The starting design is a 64-residue helical minibinder that lays its third helix along a helix of its target, the bacterial UPF0102 protein A2Z27_00235, and reaches the loop and strand beyond. Every structure and binding effect described here is computed, and none has been measured.

Target: MVGKVNKKLSGKEGEDSAVNYLAGLGYKILHRNFRAGRKEIDIVALDGKELVFVEVKAGKSKEFGEPELRVDERKQKNLAEVAQKFLAETKLDFESCRFDVLGVDLETKMIVHYRGAFVLPEQE

Starting design: SVEEAAEEVRRLMRENGAESPRYERRIEELLEEAEAGASPEYVEAQLGLHYFFIAHKIRRRAAR

Here is the predicted structure of the unmutated complex.
Amino acid sequence: MVGKVNKKLSGKEGEDSAVNYLAGLGYKILHRNFRAGRKEIDIVALDGKELVFVEVKAGKSKEFGEPELRVDERKQKNLAEVAQKFLAETKLDFESCRFDVLGVDLETKMIVHYRGAFVLPEQE
Amino acid sequence: SVEEAAEEVRRLMRENGAESPRYERRIEELLEEAEAGASPEYVEAQLGLHYFFIAHKIRRRAAR
Repeated sequence: MVGKVNKKLSGKEGEDSAVNYLAGLGYKILHRNFRAGRKEIDIVALDGKELVFVEVKAGKSKEFGEPELRVDERKQKNLAEVAQKFLAETKLDFESCRFDVLGVDLETKMIVHYRGAFVLPEQE
Repeated sequence: SVEEAAEEVRRLMRENGAESPRYERRIEELLEEAEAGASPEYVEAQLGLHYFFIAHKIRRRAAR
């Protein structure tokens, strides 16, 4: 099985691992691959009363550092636009929102979770 | 423009009695990012997200 993984399958495997991790923390998974046009958010979830938009970065990195998990300005813009569409459509009752980044090492299954990796309106 | 987007958020707050120091501070932070060289498209997208977040809170309050 080892020599047959391609990037498309690796991405799905990373997202599956991220979903399992978040569910294990007690998050309620609302959407996978929520789309607005050609752009999407990998996972939309609830952490209690907090709405969480999640970007998943998966690969074979042995150590995920902050530079590798940093979401650049262009990506942050795209995520903000998709999140705007979700907020315009949703009837969910929540108190705040945030963006998280999960780094998933596909070989070791280690996950690095950056909570509130970049800012939304709920920042204090 | 960034300035127009910021004014739209402020107008939303004013017109709906939803003015808040936290919401205003976020606007100011985003305007400071624009002055520091962040692209206008990025800042406008973040202000738009802030707009829809506040609009959602207003709608949920009214529905209760």

Near the beginning of the binder's third helix, Y42 rests against the target's E73, Q76 and K77. In the middle, the binder's L49 and F53 cover a largely nonpolar stretch that includes the target's A80, A83, F94 and F99. Toward the end, polar side chains hydrogen bond to the backbone of the target's loop, while the binder's second helix touches the target's tail. Each trial makes a mutation in the running best, which is at first the starting design.

What does F to L at position 53, in the third helix, do? The variant ranks worse. The phenylalanine lies against the target's F94, S96 and C97, whereas with leucine the binder cannot be placed reliably. Both side chains are hydrophobic, so it may be the size and flat face of the ring that suit this patch.

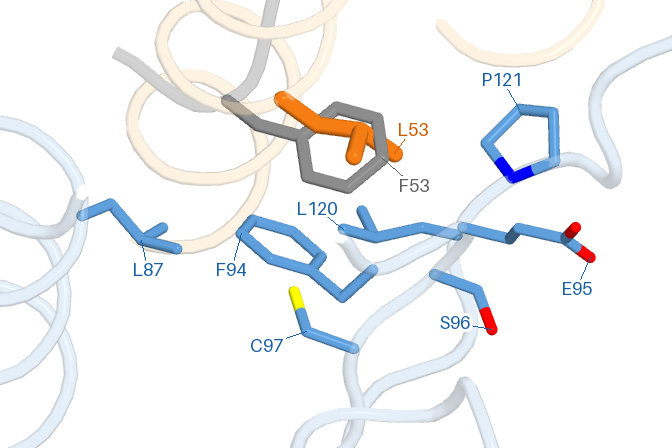
F to L at position 53, with the old side chain gray, the new one orange and target residues, including F94, S96 and C97, blue. The close-ups each come from a single predicted structure, whose polar contacts are dashed; a bond that most other predictions lack is treated as absent in the text.

How does Y to W at position 42, earlier in that helix, fare? It comes out behind in the prediction. Tyrosine touches the target's E73, Q76 and K77 and hydrogen bonds to Q76, while the tryptophan variant has no dependable pose. The larger ring may fit poorly, and it lacks tyrosine's hydroxyl.

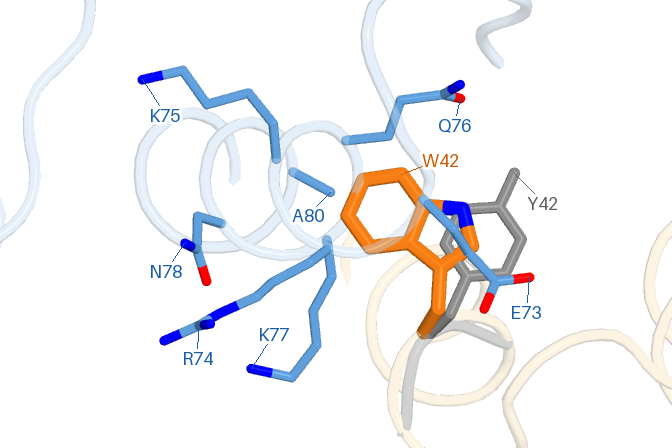
Y to W at position 42, laid onto the earlier design's pose beside the target's E73, Q76 and K77.

What about Q to M at position 46, one turn further along? The modelled interaction gets much stronger, and this variant becomes the running best. Glutamine only grazes the target's Q76 and A80, but methionine settles against the target's F118. A flexible, nonpolar chain probably suits this aromatic neighbour better than an amide that prefers water.

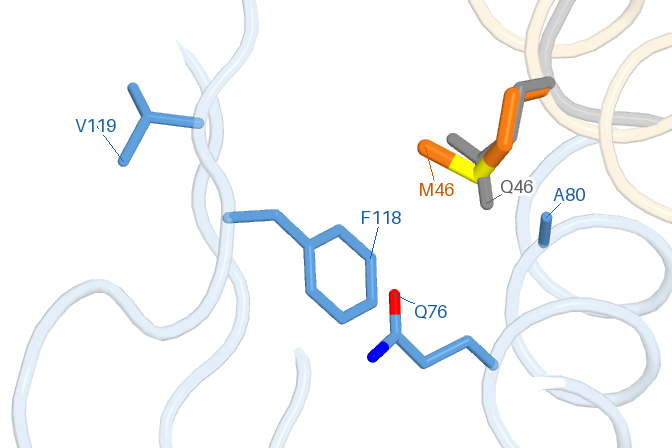
Q to M at position 46, with the target's Q76, A80, F118 and V119.

What follows from R to V at position 22, in the second helix? The ranking hardly moves, so arginine stays. Valine gives up arginine's contact with the target's E124 and finds no lasting partner, and the binder's K57 loses its hydrogen bond to the backbone of the target's F94. These contacts seem to count for little here.

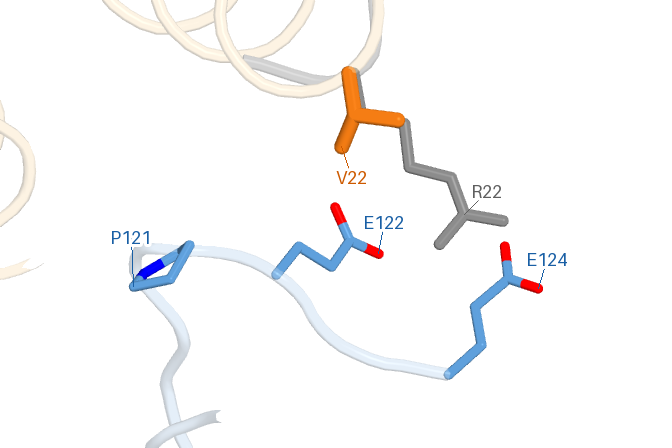
R to V at position 22, near the target's P121, E122 and E124.

How does the design respond to A to R at position 38, in the loop before the third helix? The predicted effect is positive, and the mutation joins M46 in the running best. Alanine scarcely reaches the target's E73, whereas arginine lies against it and forms a salt bridge. Pairing these opposite charges appears to outweigh the loss of a backbone hydrogen bond from the binder's S39 to the same glutamate.

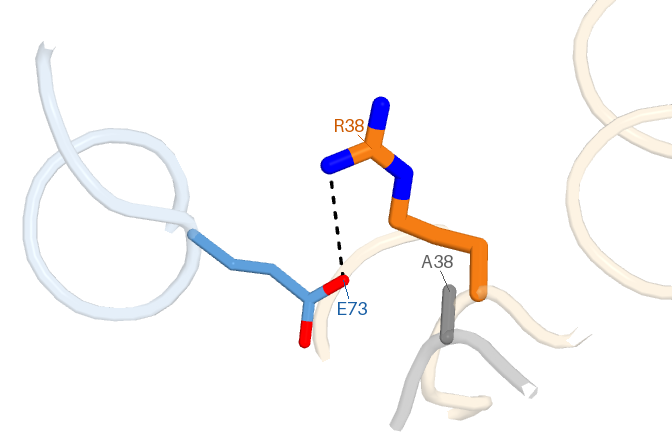
A to R at position 38, beside the target's E73.

What happens with L to R at position 49, midway along the third helix? The design ranks far worse. Leucine nestles among the target's A80, A83, Q84 and F99, and with arginine no trustworthy pose emerges. The likely cost is that of putting a long, charged side chain into a mostly nonpolar site.

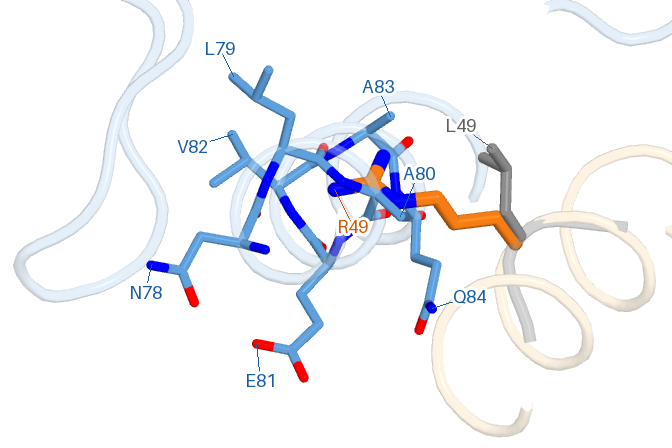
L to R at position 49, laid onto the earlier design's pose near the target's A80, A83 and Q84.

Where does K to R at position 57, late in the third helix, leave the design? It comes out about level, and lysine is kept. Either positive side chain hydrogen bonds to the backbone of the target's F94, which may be why they are interchangeable. Contacts also shift around the binder's M46 and R60, with no evident net effect.

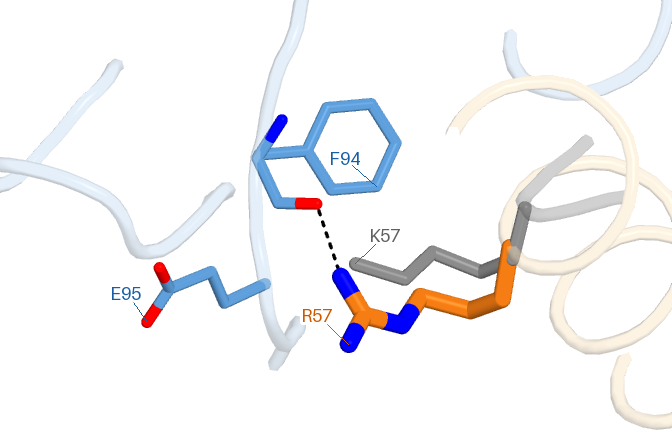
K to R at position 57, with the target's F94 and E95.

What comes of L to H at position 49? The modelled interaction gets weaker. The binder adopts a different pose, in which histidine leaves leucine's site on the target's helix, touches the target's R98, F99, G116 and L120, and hydrogen bonds to the backbone of F99 and F118. A polar ring seems a poor match for the original site, and the new bonds apparently do not compensate.

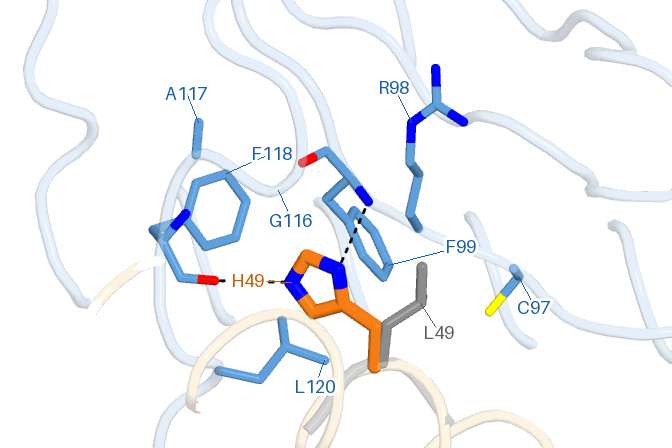
L to H at position 49, with the old binder laid onto the new pose by the target's R98, F99, F118 and L120.

And E to Q at position 41, near the start of the third helix? The prediction is essentially unchanged, so glutamate remains. Both side chains rest against the target's K77, which suggests that the negative charge adds little despite the neighbouring lysine.

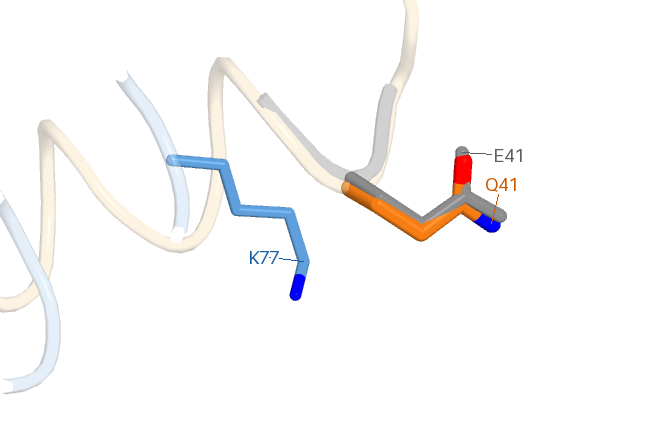
E to Q at position 41, beside the target's K77.

How does S to Y at position 39, in the loop next to the binder's R38, turn out? It ranks worse. Serine hydrogen bonds to the target's E73. Tyrosine leans on E73, bonds to it through its own backbone and adds a hydrogen bond to the target's R74. Elsewhere, the binder's Y42 and R60 lose packing against E73 and K91 respectively, and its L49 trades the target's A80 for L87. The bulky ring may gain locally while unsettling the rest of the interface.

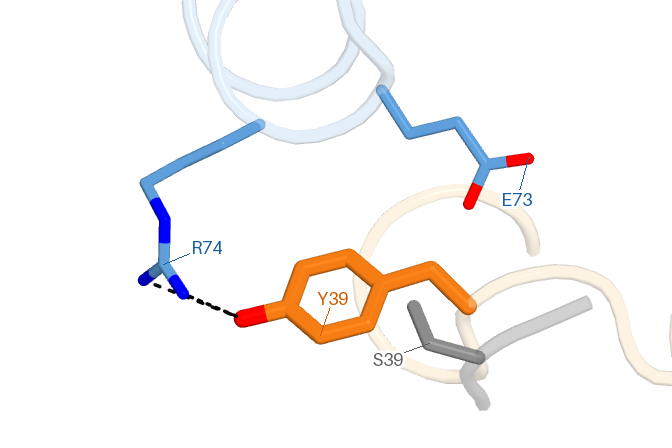
S to Y at position 39, with the target's E73 and R74.

What is the effect of R to D at position 60, near the end of the third helix? The predicted effect is negative. Arginine lies along the target's K91, hydrogen bonds to its backbone and forms a salt bridge with the target's D93. Aspartate loses all of this and puts a negative charge near D93, where repulsion is likely.

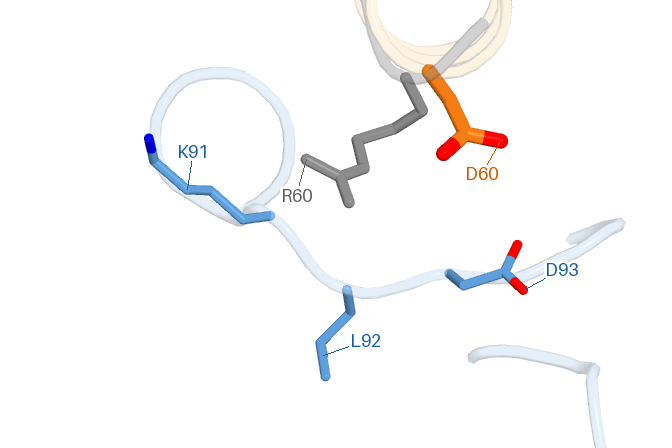
R to D at position 60, with the target's K91, L92 and D93.

What does Y to D at position 42 bring? This variant comes out far behind in the prediction. Tyrosine's packing and its hydrogen bond to the target's Q76 give way to a binder with no reliable placement. Aspartate offers no ring and would probably sit near the target's acidic E73, which could explain why it does even less well than tryptophan.

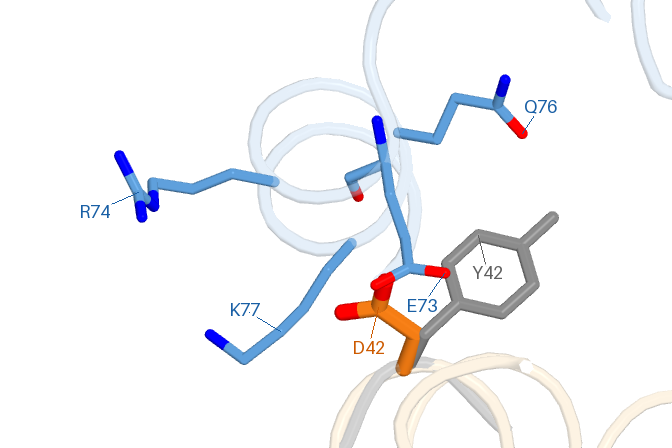
Y to D at position 42, laid onto the earlier design's pose beside the target's E73, Q76 and K77.

How about L to I at position 49? The variant ranks worse. Isoleucine keeps the target's A80 but exchanges A83, Q84 and F99 for L120 and P121. The binder's Y23 and F53 also pick up contacts with the target's tail, while its S39 loses the hydrogen bond to E73. Since the two side chains match in size and are both nonpolar, isoleucine's branch close to the backbone is the likely cause.

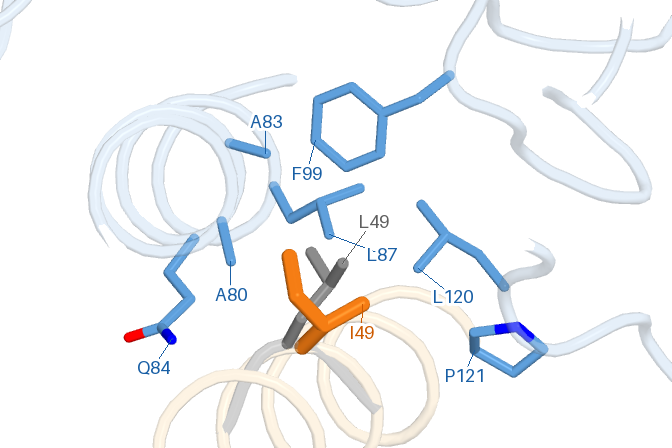
L to I at position 49, with the target's A80, F99, L120 and P121.

What happens after R to Y at position 60? The modelled interaction gets weaker. Tyrosine touches the target's D93 but makes neither arginine's salt bridge to it nor the hydrogen bond to the backbone of the target's K91. Taken with the aspartate result, this suggests that arginine's own interactions matter, beyond simply avoiding repulsion.

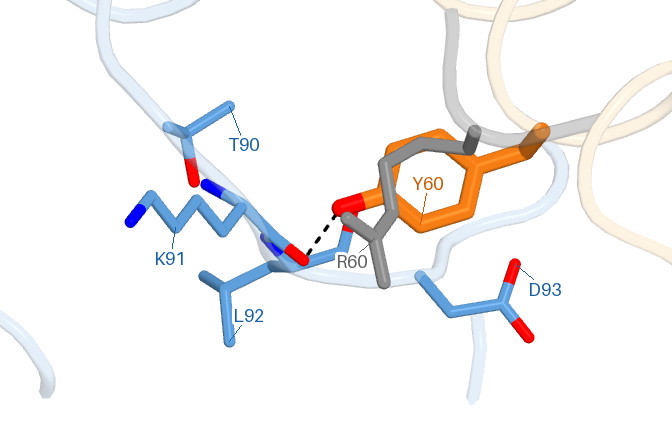
R to Y at position 60, near the target's K91 and D93.

Where does F to A at position 52, in the third helix, take the design? It comes out ahead in the prediction and is carried forward with M46 and R38. Phenylalanine touches the target's Q84, L87 and A88, and alanine retains Q84 and L87. The binder's M46 now meets the target's Q76 and A80, and its R22 hydrogen bonds to the backbone of E124, although its H56 loses contact with K91. Removing the ring may let the helices sit together more comfortably.

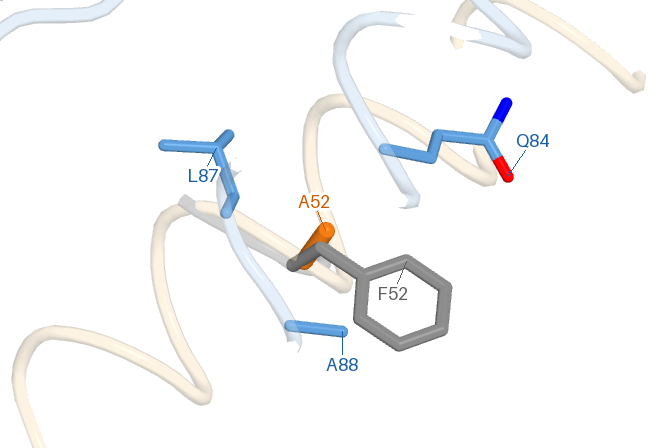
F to A at position 52, with the target's Q84, L87 and A88.

What does A to R at position 45, in the same helix, do? The ranking stays about the same, and alanine is retained. Alanine touches the target's K77 and hydrogen bonds through its backbone to the target's Q84. Arginine also engages both, reaches A80 and forms a salt bridge with E81 on the target. The cost of pinning down a flexible, well-hydrated side chain may cancel those gains.

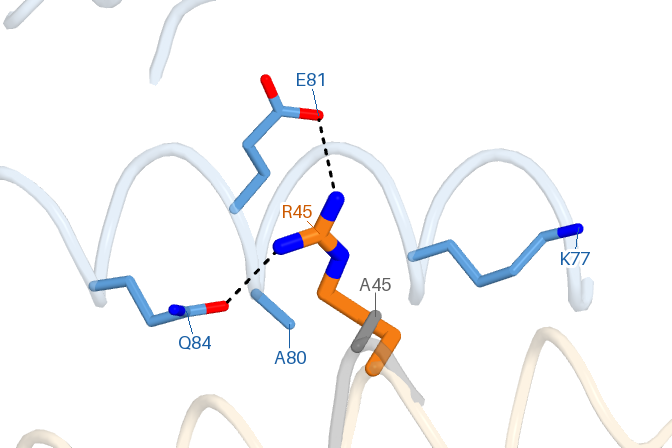
A to R at position 45, with the target's K77, A80, E81 and Q84.

And L to I at position 30, in the second helix? The predicted effect is neutral, so leucine stays. Neither side chain keeps a consistent contact with the target. Elsewhere, the binder's R26 gains a salt bridge to the target's E122 and its S39 a backbone hydrogen bond to E73, while its R64 loses the salt bridge to D93. These shifts may offset one another.

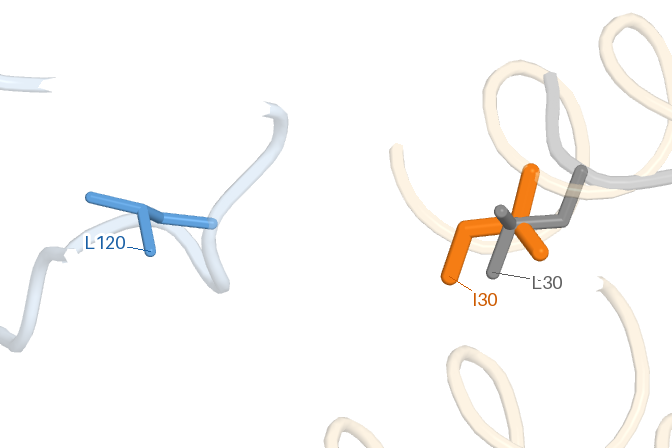
L to I at position 30, with the target's L120.

How does L to I at position 49 fare now that the binder carries A52? It ranks far worse. Isoleucine keeps leucine's contacts with the target's A83, Q84 and F99, loses A80 and adds L87 and L120. Among other shifts, the binder's M46 parts from the target's Q76 and its R22 loses the bond to E124, both contacts that arrive with A52. Side-chain shape again seems important, though the contacts alone do not explain the size of the drop.

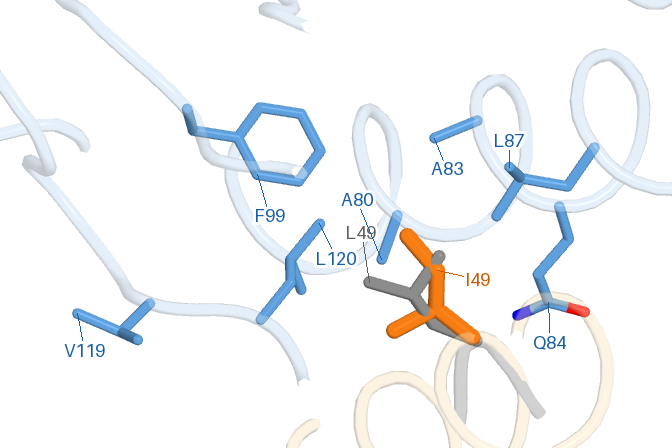
L to I at position 49, with the target's A80, A83, Q84, L87 and F99.

The best design overall combines Q to M at position 46, A to R at position 38 and F to A at position 52. It ranks far better than the starting design, and its interface is predicted with confidence.

Final design: SVEEAAEEVRRLMRENGAESPRYERRIEELLEEAEAGRSPEYVEAMLGLHYAFIAHKIRRRAAR

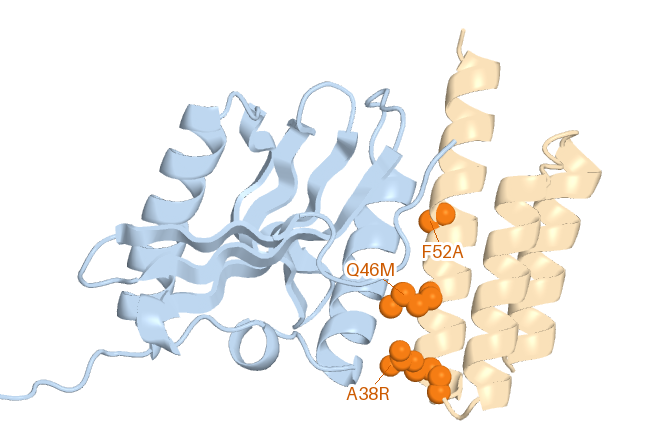
The whole final complex, with the target pale blue, the binder pale orange and the side chains that differ from the start as orange spheres.

Against this target, the predictions favor a helix with a closely fitted nonpolar centre. That means leucine at position 49 against the target's A80, A83, Q84 and F99, phenylalanine at 53 beside its F94, and methionine at 46, which gives the largest gain and ends up against the target's Q76, A80 and V119. At position 52, small alanine is preferred to phenylalanine.

On either side of that centre, the predictions favor tyrosine at position 42, hydrogen bonded to the target's Q76, and arginines at 38 and 60, paired with its E73 and D93. The binder's H56, K57 and R59 add hydrogen bonds to the target's backbone, though only K57 is tested. Positions 22, 30, 41, 45 and 57 tolerate the mutations tried without gaining from them. The changes to avoid are a charged, polar or beta-branched side chain at 49, leucine at 53, tryptophan or aspartate at 42, a bulky ring at 39 and the loss of the positive charge at 60.